# Design review of a nanobody interface with OsmC

The starting design was a nanobody modelled against the bacterial osmotically inducible protein OsmC. Its CDR2 lay across the target's β-strands, while CDR3 reached from the last strand toward a helix and the loop preceding it.

Target sequence: MVQINIEYLGDLHCKLKHGPSGQEFLTDAPVDNQGKGEYFSPTDLAATAMGSCIATIMGIKSREHNIDIKGMKITVLKEMMNQPYRRIKKLMLDVVFPYELNEHDFTIMKNVIKTCPVTRSLHPDIEIEVEYRFAEINK

Starting nanobody: EVQLVESGGGLVQPGGSLTLSCAASGFTFSDYAMAWYRQAPGKKRELVAFISRKGWTMYMDSVKGRFTISRDNAKNSVYLQMNSLRAEDTAVYYCAASNNSSPRRSWGQGTLVTVSS

The two are predicted to dock like this:
Amino acid sequence: MVQINIEYLGDLHCKLKHGPSGQEFLTDAPVDNQGKGEYFSPTDLAATAMGSCIATIMGIKSREHNIDIKGMKITVLKEMMNQPYRRIKKLMLDVVFPYELNEHDFTIMKNVIKTCPVTRSLHPDIEIEVEYRFAEINK
Amino acid sequence: EVQLVESGGGLVQPGGSLTLSCAASGFTFSDYAMAWYRQAPGKKRELVAFISRKGWTMYMDSVKGRFTISRDNAKNSVYLQMNSLRAEDTAVYYCAASNNSSPRRSWGQGTLVTVSS
Repeated sequence: MVQINIEYLGDLHCKLKHGPSGQEFLTDAPVDNQGKGEYFSPTDLAATAMGSCIATIMGIKSREHNIDIKGMKITVLKEMMNQPYRRIKKLMLDVVFPYELNEHDFTIMKNVIKTCPVTRSLHPDIEIEVEYRFAEINK
Repeated sequence: EVQLVESGGGLVQPGGSLTLSCAASGFTFSDYAMAWYRQAPGKKRELVAFISRKGWTMYMDSVKGRFTISRDNAKNSVYLQMNSLRAEDTAVYYCAASNNSSPRRSWGQGTLVTVSS
């Protein structure tokens, strides 16, 4: 069991502490919801969790299959909705591998989306779109 | 099989505008994400702009607000509107297509954009 401590600091800022590691960071409300946008918002963290989960599980699979993906970059675009209530509507992910993968290795990486725990834990109505690309060809 | 043909490059003054076009054939265009890359002499080819199969877009930081990528699935074409051009935008611009089922990118031949007084 993992304990996470959250302290409201005022001015729509929170301090978060990950109990096992002691790591801390701050959140803010987004600009479109009364915040200053100085830090990640709570829904930004949810979007971040999706991207980082996919990258982490791909990392685990890459080690199991001896595939080199160091330097892979994921960009997440978060689209909000207001009806019937404010929530994440869509997460759009651009996954860029550092080098061209062969078809076998790419299939292994692509299947990670199905096994990511965050994908399975988020609200089922969130639309998820993924695009895969390889980085520059000069490698 | 896959064919991509870029056009619209040329010589333009700093602050000027150009529209690049890429005509695609040999594949089901709507199943492919499209991108523009550029390569300056002695530099690596870099992503400039990306448009997904469903139309969402991404840009490199240096071109945000100046360049707009768009696609027309009825015409099998992707475009790059380049505004407020700068000398550092000088490069050969390449159209690229990719498909989630096959990771190999397909490339065009490139079109030269020169931004110079």

Numbering is sequential along each chain and follows no antibody scheme. The target strand from Glu129 to Phe134 ran through the site. Binder residues Phe50, Ser52, Arg53 and Trp56 gathered around its Glu131, and binder Asn100 hydrogen-bonded to its backbone. From the framework, Tyr37 and Leu47 met target Arg133.

All structures and outcomes here were computed rather than measured, with each effect judged by comparing predicted interfaces. Every mutant was made from, and compared with, the best design so far, called the incumbent.

## The end of CDR3

The first replacement, p.Arg105Tyr, changed an arginine that rested against target Phe134 and hydrogen-bonded to its backbone. The mutant outperformed the start in silico and became the incumbent. Tyr105 lay against target Arg133 instead, and binder Arg45, Pro103 and Arg104 gained contacts with target Glu136, Tyr132 and Glu100, respectively. The benefit may have come from this wider settling.

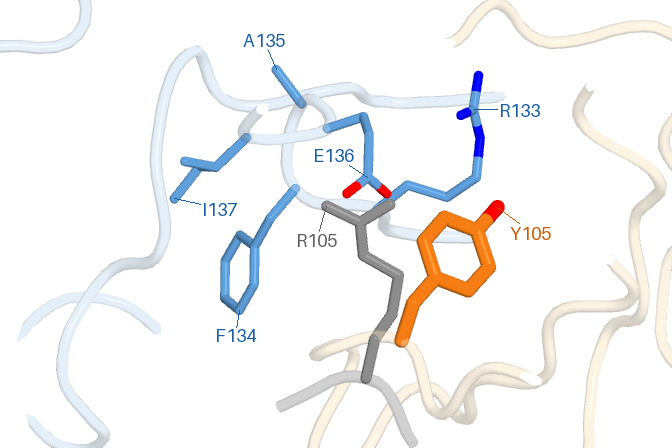
The p.Arg105Tyr site beside target Arg133 and Phe134, with the old side chain gray, the new one orange and target residues blue. In every panel, a dashed line is a polar contact in that particular model; the text goes by what most predictions agree on, which may be fewer bonds.

## CDR2 and the face of the sheet

In p.Trp56Phe, phenylalanine replaced a tryptophan that covered target Leu77, Met92, Leu93, Asp94 and Glu131 and hydrogen-bonded to Glu129. Binding was predicted to be weaker. The smaller ring touched only target Leu77, Lys90 and Met92, and binder Lys54 came close to the like-charged Lys90. Losing the indole's breadth and hydrogen bond probably mattered.

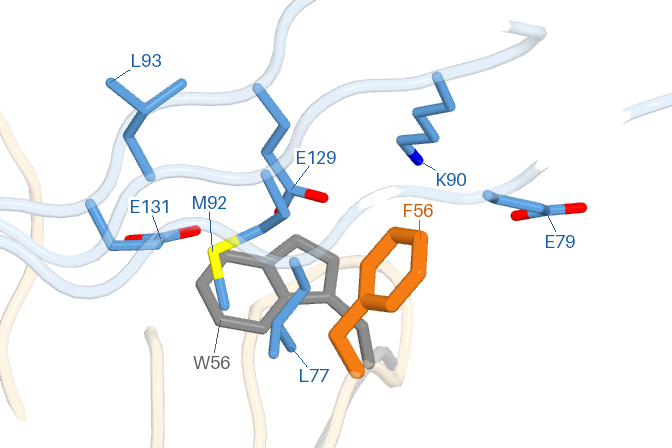
The p.Trp56Phe site with target Leu77, Lys90, Met92 and Glu129.

The replacement p.Trp56His put a small, polar ring in place of the same broadly packed indole. This mutant underperformed the incumbent by a wide margin in silico. No reliable binding arrangement emerged, leaving no contacts to explain the size of the drop.

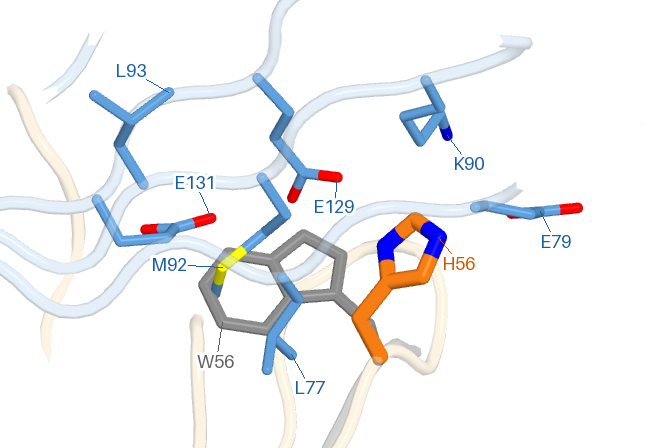
The p.Trp56His replacement near target Leu77, Met92 and Glu129.

With p.Trp56Tyr, a phenol replaced the indole that spanned target Leu77 and Glu129. The change was predicted to be harmful. Tyr56 hydrogen-bonded to target Glu79 and touched Lys90 and Met92, while binder Ser52 picked up a hydrogen bond to target Glu129. These contacts apparently could not make up for tryptophan's coverage.

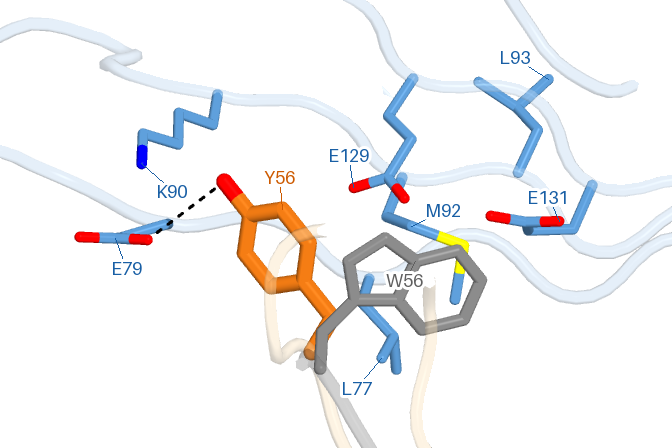
The p.Trp56Tyr site with target Glu79, Lys90 and Met92.

Nearby, p.Phe50Tyr added a hydroxyl to a ring lying against target Glu131 and Arg133. The mutant underperformed in silico. Tyr50 kept only the Arg133 contact, the backbone of binder Arg53 lost its hydrogen bond to target Glu131, and CDR3 gave up some packing. Accommodating the hydroxyl may have shifted the binder on the strand.

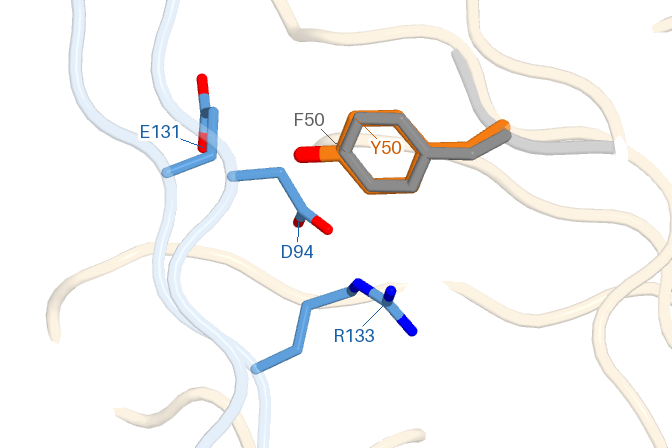
The p.Phe50Tyr replacement beside target Asp94, Glu131 and Arg133.

The mutant p.Trp56Glu carried an acid where tryptophan had covered target Leu77 and Met92. It was predicted to bind more weakly. Glu56 formed a salt bridge with target Lys90 but sat near the acidic Glu79 and Glu129. Repulsion and lost packing probably outweighed that bridge and the polar contacts gained elsewhere.

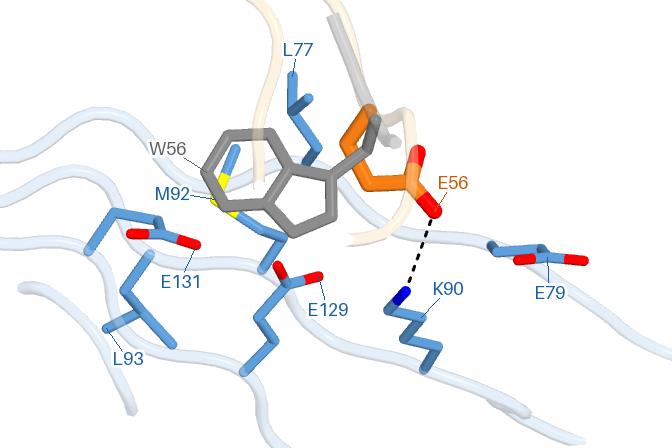
The p.Trp56Glu site among target Glu79, Lys90 and Glu129.

## Both loops around the last strand

In CDR3, p.Pro103Ser replaced a proline nestled against target Phe106, Tyr132 and Phe134. It was predicted to be harmless, with no clear gain, so the incumbent stayed. Ser103 still touched both phenylalanines and hydrogen-bonded to target Leu101 and Glu103. Elsewhere, framework contacts rearranged and binder Arg53 lost its backbone bond to target Glu131, so gains and losses seemed to cancel.

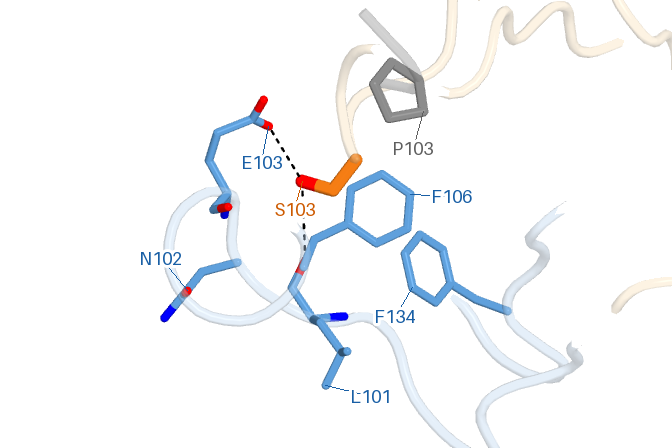
The p.Pro103Ser site near target Leu101, Glu103 and Phe106, with the old binder overlaid on the new pose.

Back in CDR2, p.Ser52Trp enlarged a small residue touching target Glu131. The mutant underperformed the incumbent in silico. The new indole reached target Met92, Leu93, Asp94, Glu129 and Glu131, but hydrogen bonds from binder Trp56 and the Arg53 backbone disappeared. It probably competed for surface that Trp56 already used.

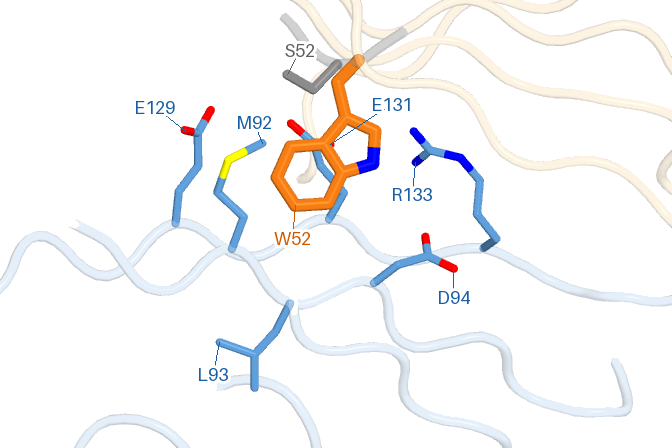
The p.Ser52Trp replacement against target Met92, Asp94, Glu129 and Glu131.

The replacement p.Asn100Phe removed an asparagine that hydrogen-bonded to the backbone of target Val130 and Tyr132 and, through its own backbone, to target Lys110. Predicted binding was much weaker. The complex could not be modelled with confidence, plausibly because a bulky phenyl ring cannot reproduce an amide's bonds to a strand.

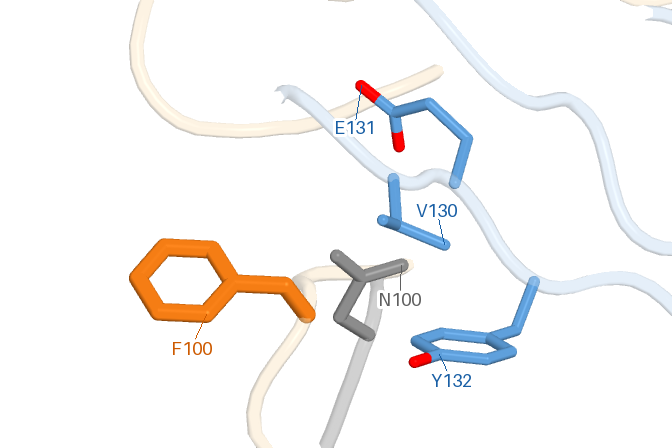
The p.Asn100Phe site along target Val130, Glu131 and Tyr132.

In p.Arg53Tyr, the outgoing arginine had formed a salt bridge with target Glu131 and hydrogen bonds with that residue and the Val130 backbone. The replacement was predicted to be very harmful. The nanobody had no dependable placement, and losing the positive charge beside an acidic strand was a likely cause.

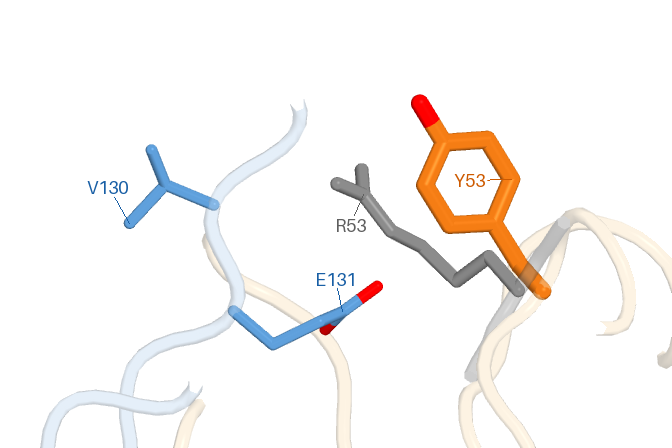
The p.Arg53Tyr replacement beside target Val130 and Glu131.

With p.Met58Leu, a branched side chain replaced a flexible methionine resting on target Thr75 and Asp94. This mutant was predicted to bind more tightly and became the incumbent, carrying Tyr105 forward too. Leu58 kept those contacts and added target Leu77, suggesting a closer fit to the hydrophobic patch beside binder Trp56.

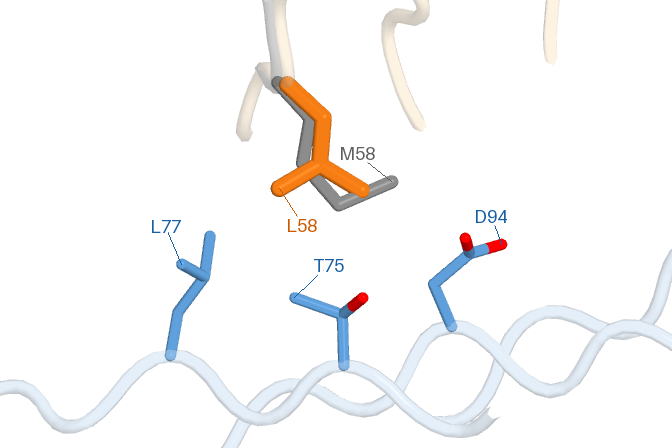
The p.Met58Leu site with target Thr75, Leu77 and Asp94.

The replacement p.Ser98Thr added a methyl group to a CDR3 serine that only grazed target Tyr132. The mutant performed about as well as the incumbent in silico and was not kept. Threonine made the same glancing contact, which probably left the methyl little to contribute.

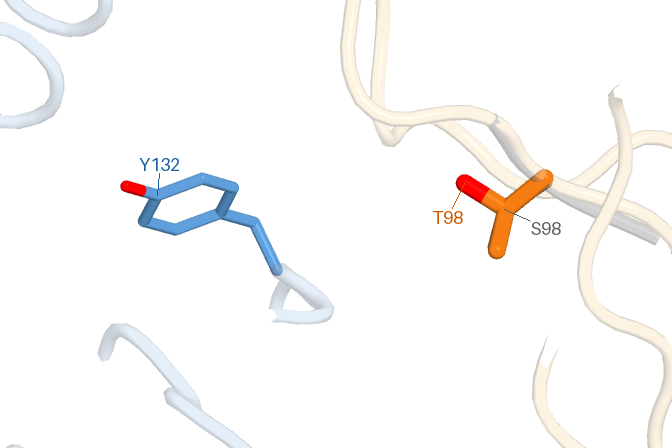
The p.Ser98Thr replacement near target Tyr132.

In p.Ser52Glu, an acid replaced the serine next to target Glu131. The mutant underperformed heavily in silico, and its position on the target was uncertain. As with tryptophan here, crowding may have been responsible, this time compounded by repulsion between carboxylates.

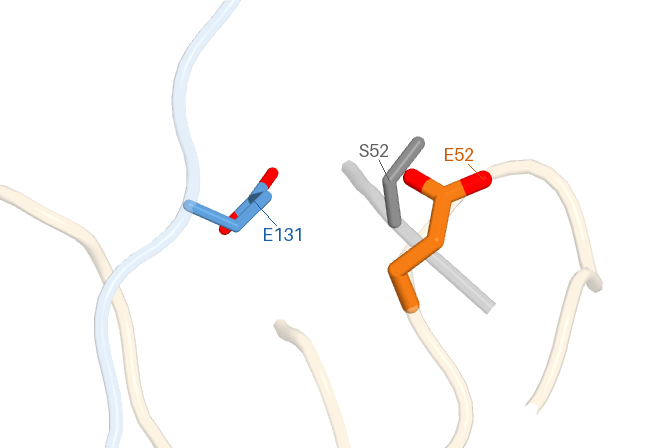
The p.Ser52Glu site beside target Glu131.

## CDR3 at the loop and helix

The mutant p.Pro103Ile exchanged the proline against target Phe106, Tyr132 and Phe134 for a branched hydrophobic residue. It was predicted to bind more weakly. Ile103 retained both phenylalanine contacts and reached target Phe97 and Arg133, but left Tyr132. Since serine had been tolerated without the proline ring or the Tyr132 contact, extra bulk seemed the likelier problem.

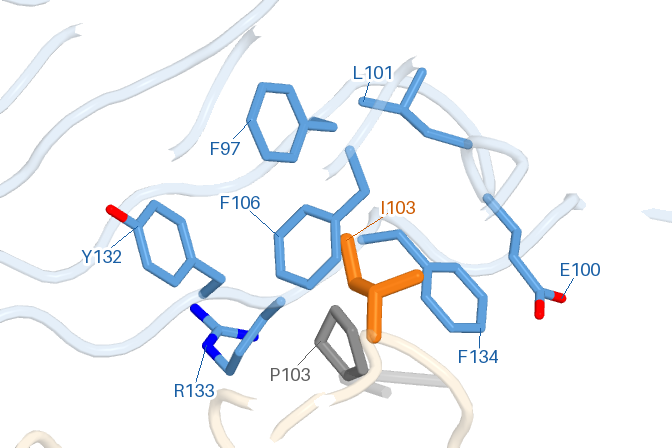
The p.Pro103Ile replacement among target Phe97, Phe106, Tyr132 and Phe134.

One position along, p.Arg104Tyr replaced an arginine that formed a salt bridge with target Glu100. The prediction marked it as harmful. Tyr104 leaned against target Glu100 and Phe134, but neutral packing apparently did not compensate for the lost charge pair.

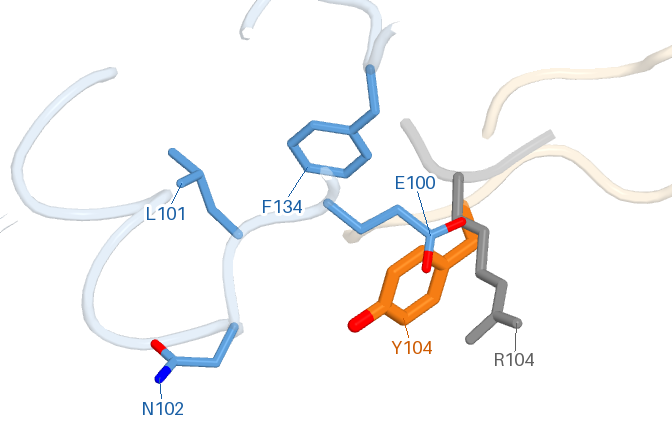
The p.Arg104Tyr site with target Glu100 and Phe134.

The replacement p.Ser102Tyr enlarged a serine that had no consistent contact with the target. The mutant outperformed the incumbent in silico and took its place. Tyr102 lay along target Glu100 through Glu103, touched Phe106 and Phe134, and hydrogen-bonded to Glu100 and the Leu101 backbone. Binder Asn100 lost its strand contacts, but the newly covered surface appeared to outweigh that cost.

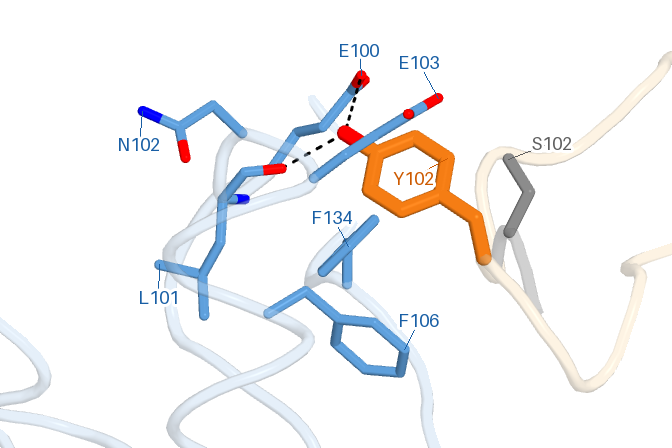
The p.Ser102Tyr replacement beside target Glu100, Leu101, Phe106 and Phe134.

## The interface as a whole

The best design combined p.Arg105Tyr, p.Met58Leu and p.Ser102Tyr. It far outperformed the start in silico, with a confidently predicted interface.

Final nanobody: EVQLVESGGGLVQPGGSLTLSCAASGFTFSDYAMAWYRQAPGKKRELVAFISRKGWTLYMDSVKGRFTISRDNAKNSVYLQMNSLRAEDTAVYYCAASNNSYPRYSWGQGTLVTVSS

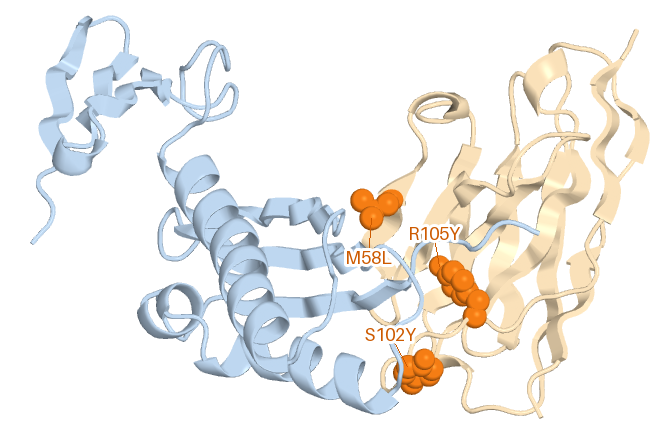
The final complex, with the target pale blue, the binder pale orange and side chains that differ from the start as orange spheres.

The predictions favored a binder that engaged the target's Glu129 to Phe134 strand together with the surfaces flanking it. In CDR2, that meant tryptophan at 56 and leucine at 58 over the hydrophobic patch around target Leu77, arginine at 53 opposite target Glu131, phenylalanine at 50 and a small residue at 52. In CDR3, they favored tyrosines at 102 and 105, a compact proline or serine at 103, and arginine at 104 facing target Glu100. Asparagine suited binder position 100 far better than phenylalanine, although its strand bonds were absent from the best design, so bulk may have been the greater hazard there.

The predictions argued against shrinking binder Trp56, adding a hydroxyl at 50, crowding 52 or 103, trading the salt-bridging arginines for tyrosine, or placing acids beside the target's glutamates. A larger side chain was predicted to help most where it covered surface the binder had left open.